Engineer: The target is a CBS domain-containing protein from a Poribacteria bacterium: MDARAMYSPISSLSFHKPITVETGASVPDVILCMQEGDPNHERGTGCILVVKEKQLIGIVTERDLMQKVIGKNLDANDVIVNTIMTESPDSLMIDDPIAFALNIMHFDRCRHVPLVDENQVPVGIVSSRDIVAYSAEFLKMDNNQIDGER

The starting nanobody, numbered sequentially along its chain, is: QVQLVESGGGVVQTGDSLMLSCTVSGHIFNYNAIGWFRQTPRKQREFVAAILVILDFTIYGNSVKGRFTVSRDNAKNMVYLRMNSLKPEDTAVYFCAVGRPPALRRGNVDGIDYWGQGTQVTVSS

Co-folded model of the target and the binder:
Amino acid sequence: MDARAMYSPISSLSFHKPITVETGASVPDVILCMQEGDPNHERGTGCILVVKEKQLIGIVTERDLMQKVIGKNLDANDVIVNTIMTESPDSLMIDDPIAFALNIMHFDRCRHVPLVDENQVPVGIVSSRDIVAYSAEFLKMDNNQIDGER
Amino acid sequence: QVQLVESGGGVVQTGDSLMLSCTVSGHIFNYNAIGWFRQTPRKQREFVAAILVILDFTIYGNSVKGRFTVSRDNAKNMVYLRMNSLKPEDTAVYFCAVGRPPALRRGNVDGIDYWGQGTQVTVSS
């Protein structure tokens, strides 16, 4: 992986708008959001942010559903997101270096990092796939500049 | 249990170089990031530099960028701060710190997980 790309700000990535649910949302509602996404994304996601009064309070993943609902033989209809989410997840701002997202993904063993503003309001989500795509585009642009000069 | 021990402080003259060392307990050496803060009397601690485990990625405060270099020695569980072109304004107690990179970068002292006891650096005119 090109170390120069890691110094770029997260704002250089094509990160996605967050898909969120409110505190107290039911697990069936979370599953629906994961399957359908929101109208602007038109795709499902494996990661939903949980908000309270617009502020990020949690993150819930497909792995959380498998481990904390299905693996515990709970009735999903009786479970709210707050009991299975990761509370107060590590988050970044869009001016943070990309390396910070890789650091969180490595130590927290996660594929998604929430992006927030100064008031802890979600503004996006960055995935390991987004970083890989950027690193590939970064290398392609670098090679084109070298080739263009010949 | 958790120990961060700074060394290498002292009295030097303007323009001199000095290297500080921080010995880190082995179980937290690869935690997240290790860095340096400094504090003068009556001021809050100021971020100086840090190095992340990921790719040995380094970050520097604006006042020291280009003059200071942070590095690590994994075999010895040590982090170094080489300070070149020292100025009287660099006079401070220098603290080793371990924390998450956003807290280090933003100088959020309340977000730092572990602190050393500090070492005095004095730069004479």

Analyst: Every structure and binding outcome here is computed; none is measured.

Engineer: What happens with R to F at position 106, in the nanobody's CDR3?

Analyst: The calculation strongly disfavors it, so the starting design remains the template, the best design so far. The binder's R106 lies against the target's M93 and forms salt bridges with D95 and D96, all in a loop. With phenylalanine, the complex cannot be placed reliably. A neutral ring cannot pair with those carboxylates, so the lost charge is a likely cause.

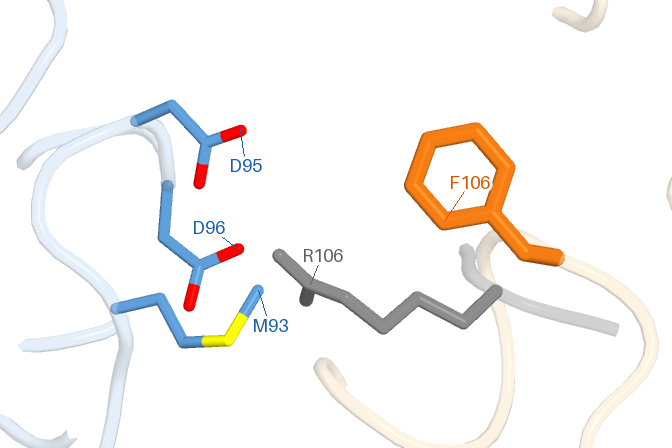
R to F at binder position 106 beside target M93, D95 and D96, with the old side chain in gray, the new one in orange and target residues in blue. Dashes in these pictures mark polar contacts in a single prediction; some don't hold up in repeat predictions, and the text doesn't count them.

Engineer: How about F to T at position 57 in CDR2, together with P to Y at position 102 in CDR3?

Analyst: That pair is heavily disfavored, and the template stays. The binder's F57 covers a largely nonpolar patch formed by the target's M6, Y7, P97, A99 and F100, while its P102 rests on the target's L92 and F100. The variant has no dependable binding geometry. Small, polar threonine would probably leave much of that patch uncovered, but this variant cannot separate the two mutations.

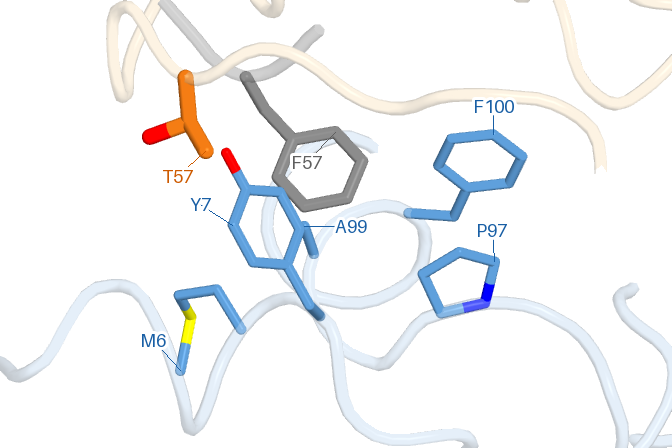
F to T at binder position 57, with target M6, Y7, P97, A99 and F100.

Engineer: And N to I at position 30 in CDR1, with L to W at position 52 in CDR2?

Analyst: These are also disfavored by a wide margin and are dropped. The binder's N30 only grazes the target's F107, whereas L52 sits against the target's helical residues F100 and N103. The variant's placement is too uncertain to describe new contacts. Tryptophan may be too bulky for the leucine's space, though the isoleucine could contribute too.

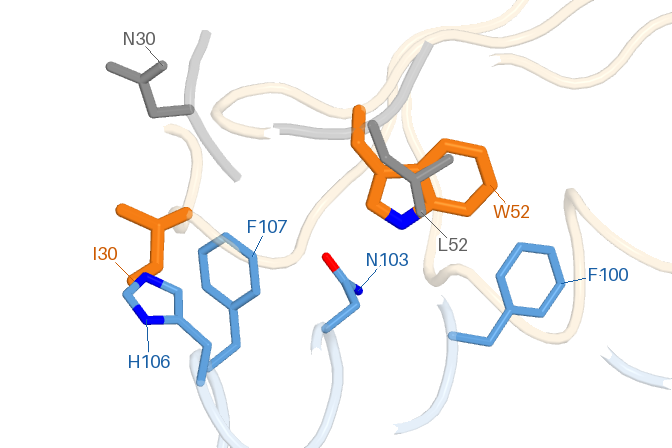
L to W at binder position 52 and N to I at position 30, laid onto the earlier design's pose, with target F100, N103, H106 and F107.

Engineer: What does P to Q at position 101 in CDR3 do?

Analyst: The calculation disfavors it, so proline stays. The binder's P101 leans on the target's F100. Glutamine keeps that contact and hydrogen bonds to the F100 backbone and to N103, and the backbone of the binder's I54 also bonds to N103. However, the binder's P102 leaves the target's L92 and F100, and its R105 loses a hydrogen bond to the D95 backbone. Proline restricts backbone shape, so it may be holding CDR3 in an arrangement worth more than the added bonds.

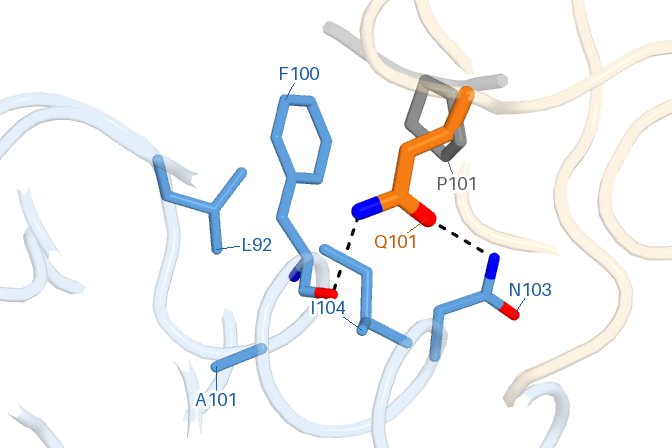
P to Q at binder position 101, with target L92, F100, A101, N103 and I104.

Engineer: What about Y to I at position 31 in CDR1?

Analyst: This variant is favored by the calculation and becomes the template. Tyrosine and isoleucine both just brush the target's F107, and elsewhere the binder's F57 loses contact with the target's F100. The contacts do not explain the gain.

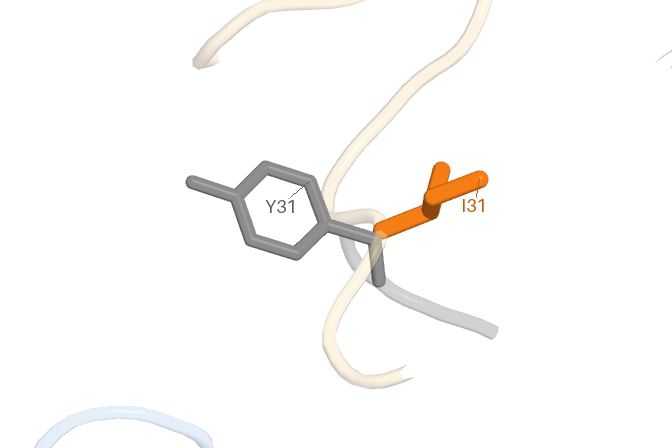
Y to I at binder position 31, with no target residue close enough to be drawn.

Engineer: How does I to Y at position 59 in CDR2 fare?

Analyst: The calculation favors it, and Y59 joins I31 in the template. Both the old and new side chains meet the target's F100. With tyrosine, the binder's F57 regains its contact with F100 and L52 reaches the target's A99. A broad aromatic ring plausibly suits the target's phenylalanine and helps the neighboring CDR2 residues settle against the helix.

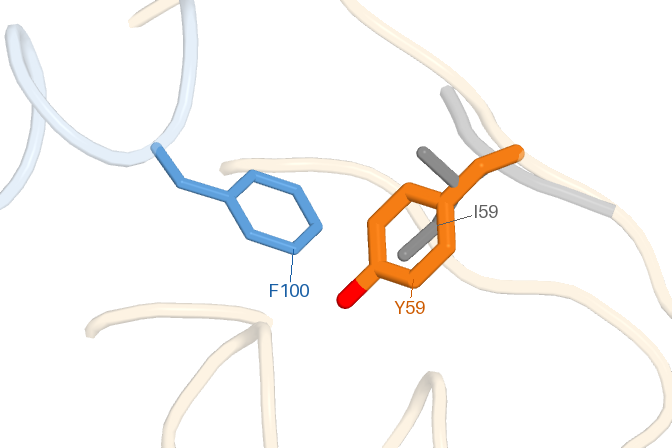
I to Y at binder position 59, with target F100.

Engineer: What comes of N to F at position 30?

Analyst: It is neither favored nor disfavored, so the template keeps asparagine. The binder's N30 skims the target's F107, and phenylalanine finds no lasting contact. A hydrophobic ring presumably adds little unless it has a surface to bury itself against.

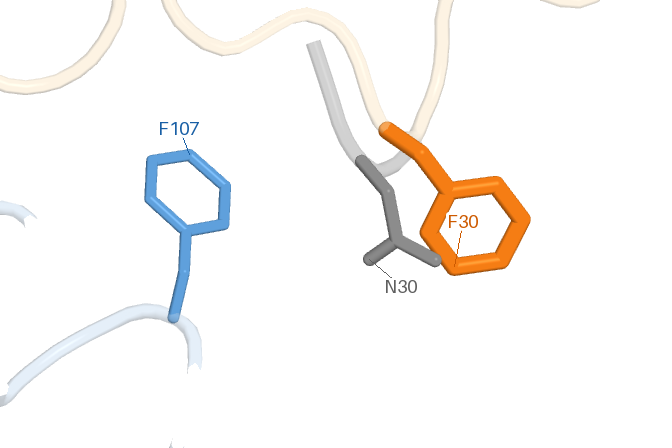
N to F at binder position 30, with target F107.

Engineer: Take N to R at position 32 in CDR1, along with V to T at position 53 in CDR2. What is the result?

Analyst: Together they are favored, and both enter the template. The binder's N32 hydrogen bonds to the target's N103 and rests against F107. Arginine keeps the F107 contact, bonds to N103 through the backbone and forms salt bridges with the target's D90 and D108. The binder's V53 has no consistent contact at this stage, while threonine lightly touches F107. The binder's L55 also gains contact with the target's L102. A long side chain reaching the acidic residues seems a good fit, but neither mutation can be credited alone.

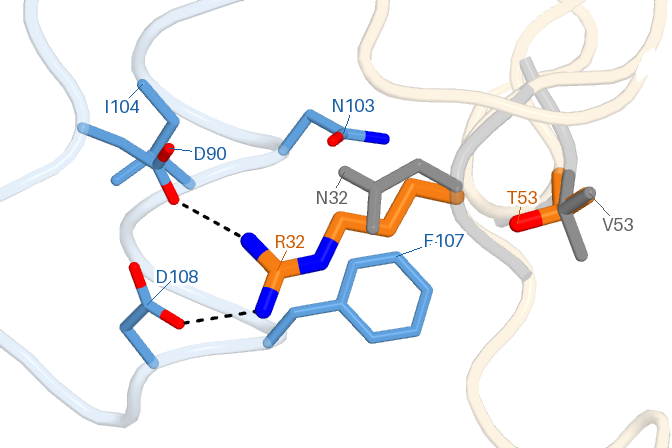
N to R at binder position 32 and V to T at position 53, with target D90, N103, I104, F107 and D108.

Engineer: And R to K at position 100 in CDR3?

Analyst: The calculation has no real preference, and arginine stays. Either side chain lies against the target's D90 and forms a salt bridge with it. Lysine preserves the positive charge and most of the reach, which is probably why it substitutes so well.

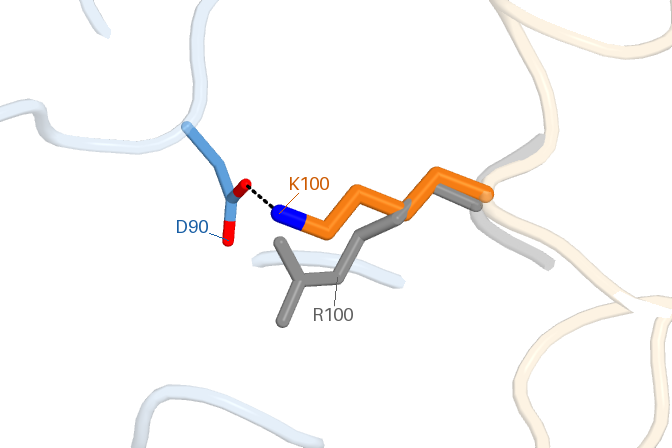
R to K at binder position 100, with target D90.

Engineer: What happens with L to F at position 52?

Analyst: It is strongly disfavored by the calculation, so leucine is retained. The binder's L52 contacts the target's A99 and F100, but phenylalanine keeps only F100. The binder's P101 picks up the target's N103, while its L55 comes away from M6, A99 and L102. I infer that a larger ring pushes this part of CDR2 off the target, which would also fit the earlier variant containing W52.

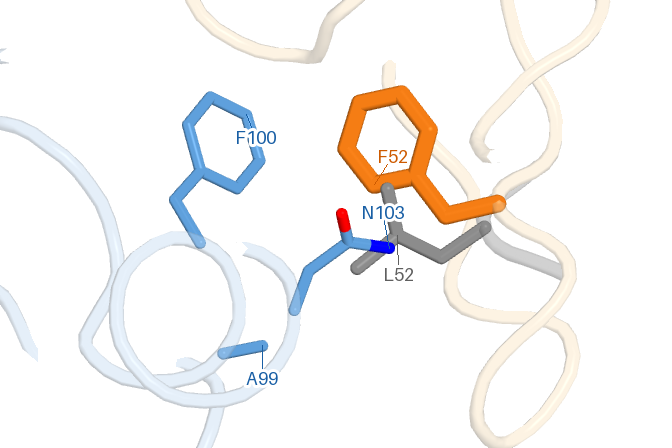
L to F at binder position 52, with target A99, F100 and N103.

Engineer: How about R to L at position 106?

Analyst: The calculation disfavors this one sharply, leaving the template as it is. Arginine's salt bridges with the target's D95 and D96 and its contact with M93 disappear, and leucine makes no stable contact in their place. In CDR2, the binder's I54 also loses the target's N103, and L55 loses A99 and L102. Both aromatic and aliphatic replacements fare badly, suggesting that arginine's charge pairing helps anchor the wider interface.

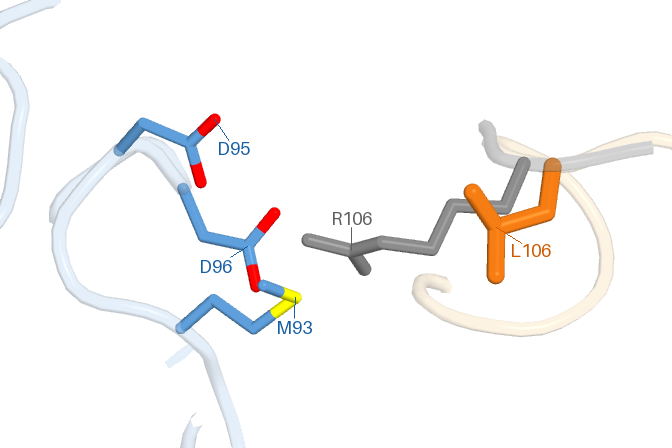
R to L at binder position 106, with target M93, D95 and D96.

Engineer: What does P to W at position 102 give?

Analyst: It comes out about level with the template, so proline remains. Tryptophan keeps proline's contacts with the target's L92 and F100 and adds D90 and I104, while the binder's P101 gains N103. In exchange, the binder's F57 loses the target's F100, R105 no longer lies against D95, and R106 loses its salt bridge to D95. The gains and losses may cancel. Since a large ring is tolerated here, F57T looks the likelier cause of the earlier pair's setback, though tyrosine is never tried alone.

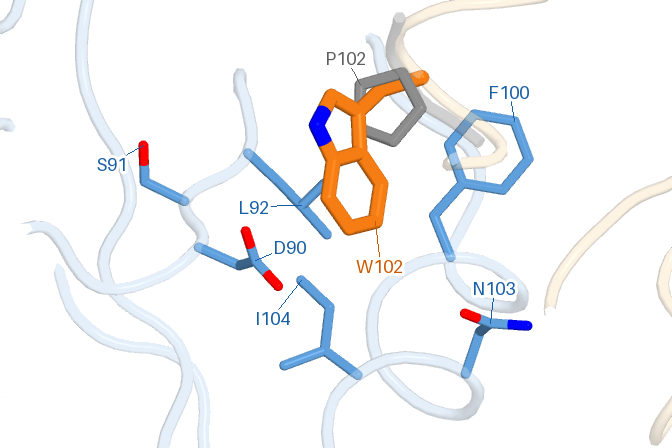
P to W at binder position 102, with target D90, S91, L92, F100, N103 and I104.

Engineer: And R to Y at position 32?

Analyst: Neither residue is clearly favored, and the template keeps arginine. Tyrosine preserves the backbone hydrogen bond to the target's N103 and the contact with F107. It gives up the salt bridges to D90 and D108, but lies against D108 and hydrogen bonds to it. Positive charge therefore seems optional here, and a long side chain with a polar tip may be enough.

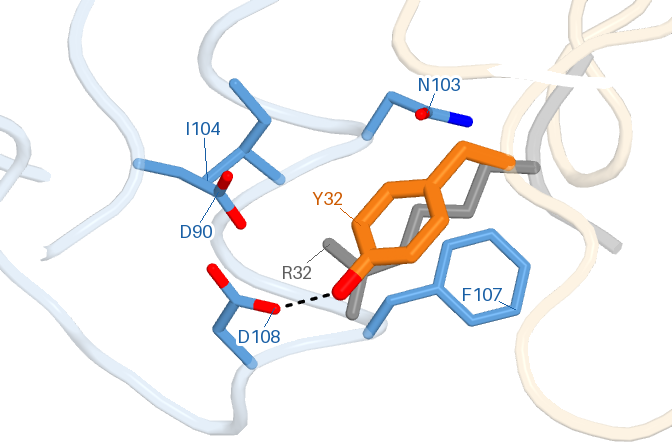
R to Y at binder position 32, with target D90, N103, I104, F107 and D108.

Engineer: What about N to G at position 30?

Analyst: The calculation is essentially indifferent, so asparagine stays. Glycine has the same faint contact with the target's F107. With both glycine and phenylalanine tolerated, this side chain appears to matter little, which points to W52 as the main problem in the variant containing I30.

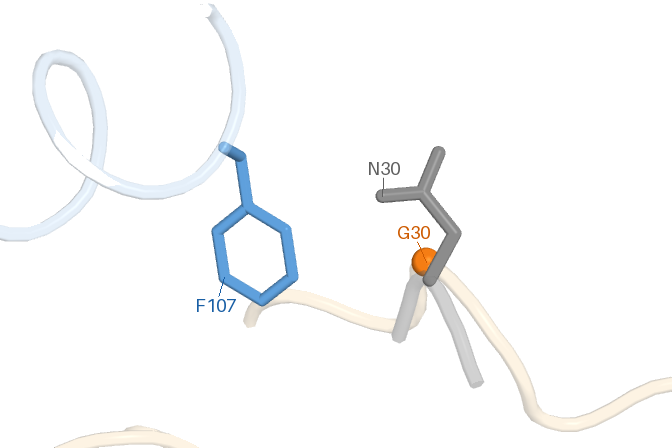
N to G at binder position 30, with target F107.

Engineer: How does F to V at position 29 in CDR1 compare?

Analyst: It is no more or less favored than the template and is not adopted. Both side chains only graze the target's F107, so the ring probably contributes little to the interface.

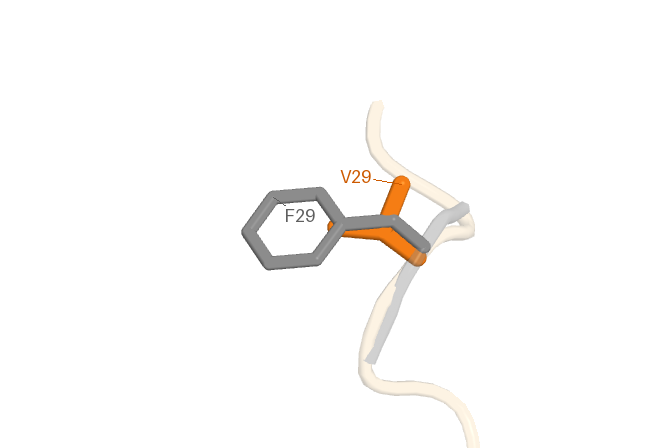
F to V at binder position 29, with no target residue close enough to be drawn.

Engineer: Which design is best overall?

Analyst: The template carrying Y31I, N32R, V53T and I59Y is strongly favored over the starting design, and its interface is predicted with confidence. Its sequence is: QVQLVESGGGVVQTGDSLMLSCTVSGHIFNIRAIGWFRQTPRKQREFVAAILTILDFTYYGNSVKGRFTVSRDNAKNMVYLRMNSLKPEDTAVYFCAVGRPPALRRGNVDGIDYWGQGTQVTVSS

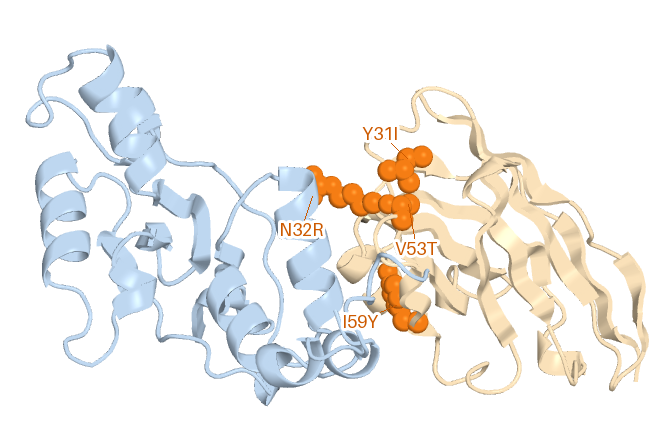
The whole final complex, with the target in pale blue, the binder in pale orange and the side chains that differ from the start as orange spheres.

Engineer: So what does this target want from a binder?

Analyst: The predictions favor hydrophobic cover for the target's helical surface around F100, together with positive charge for its acidic loop. In the binder's CDR2, that means leucine at 52 and aromatic rings at 57 and 59, with I54 and L55 extending the cover toward the target's F107 and L102. In CDR3, it means arginines at 105 and 106 facing the target's D95 and D96, arginine or lysine at 100 facing D90, and proline at 101. Binder position 102 accepts proline or tryptophan.

In CDR1, the predictions favor isoleucine over tyrosine at 31, and accept arginine or tyrosine at 32, reaching the target's D108. Positions 29 and 30 look permissive. They argue against hydrophobic replacements at 106, large rings at 52, glutamine at 101 and, less certainly, a small polar residue at 57. Extra contacts at one position bring no predicted gain in these variants when the rest of the interface loosens to make them.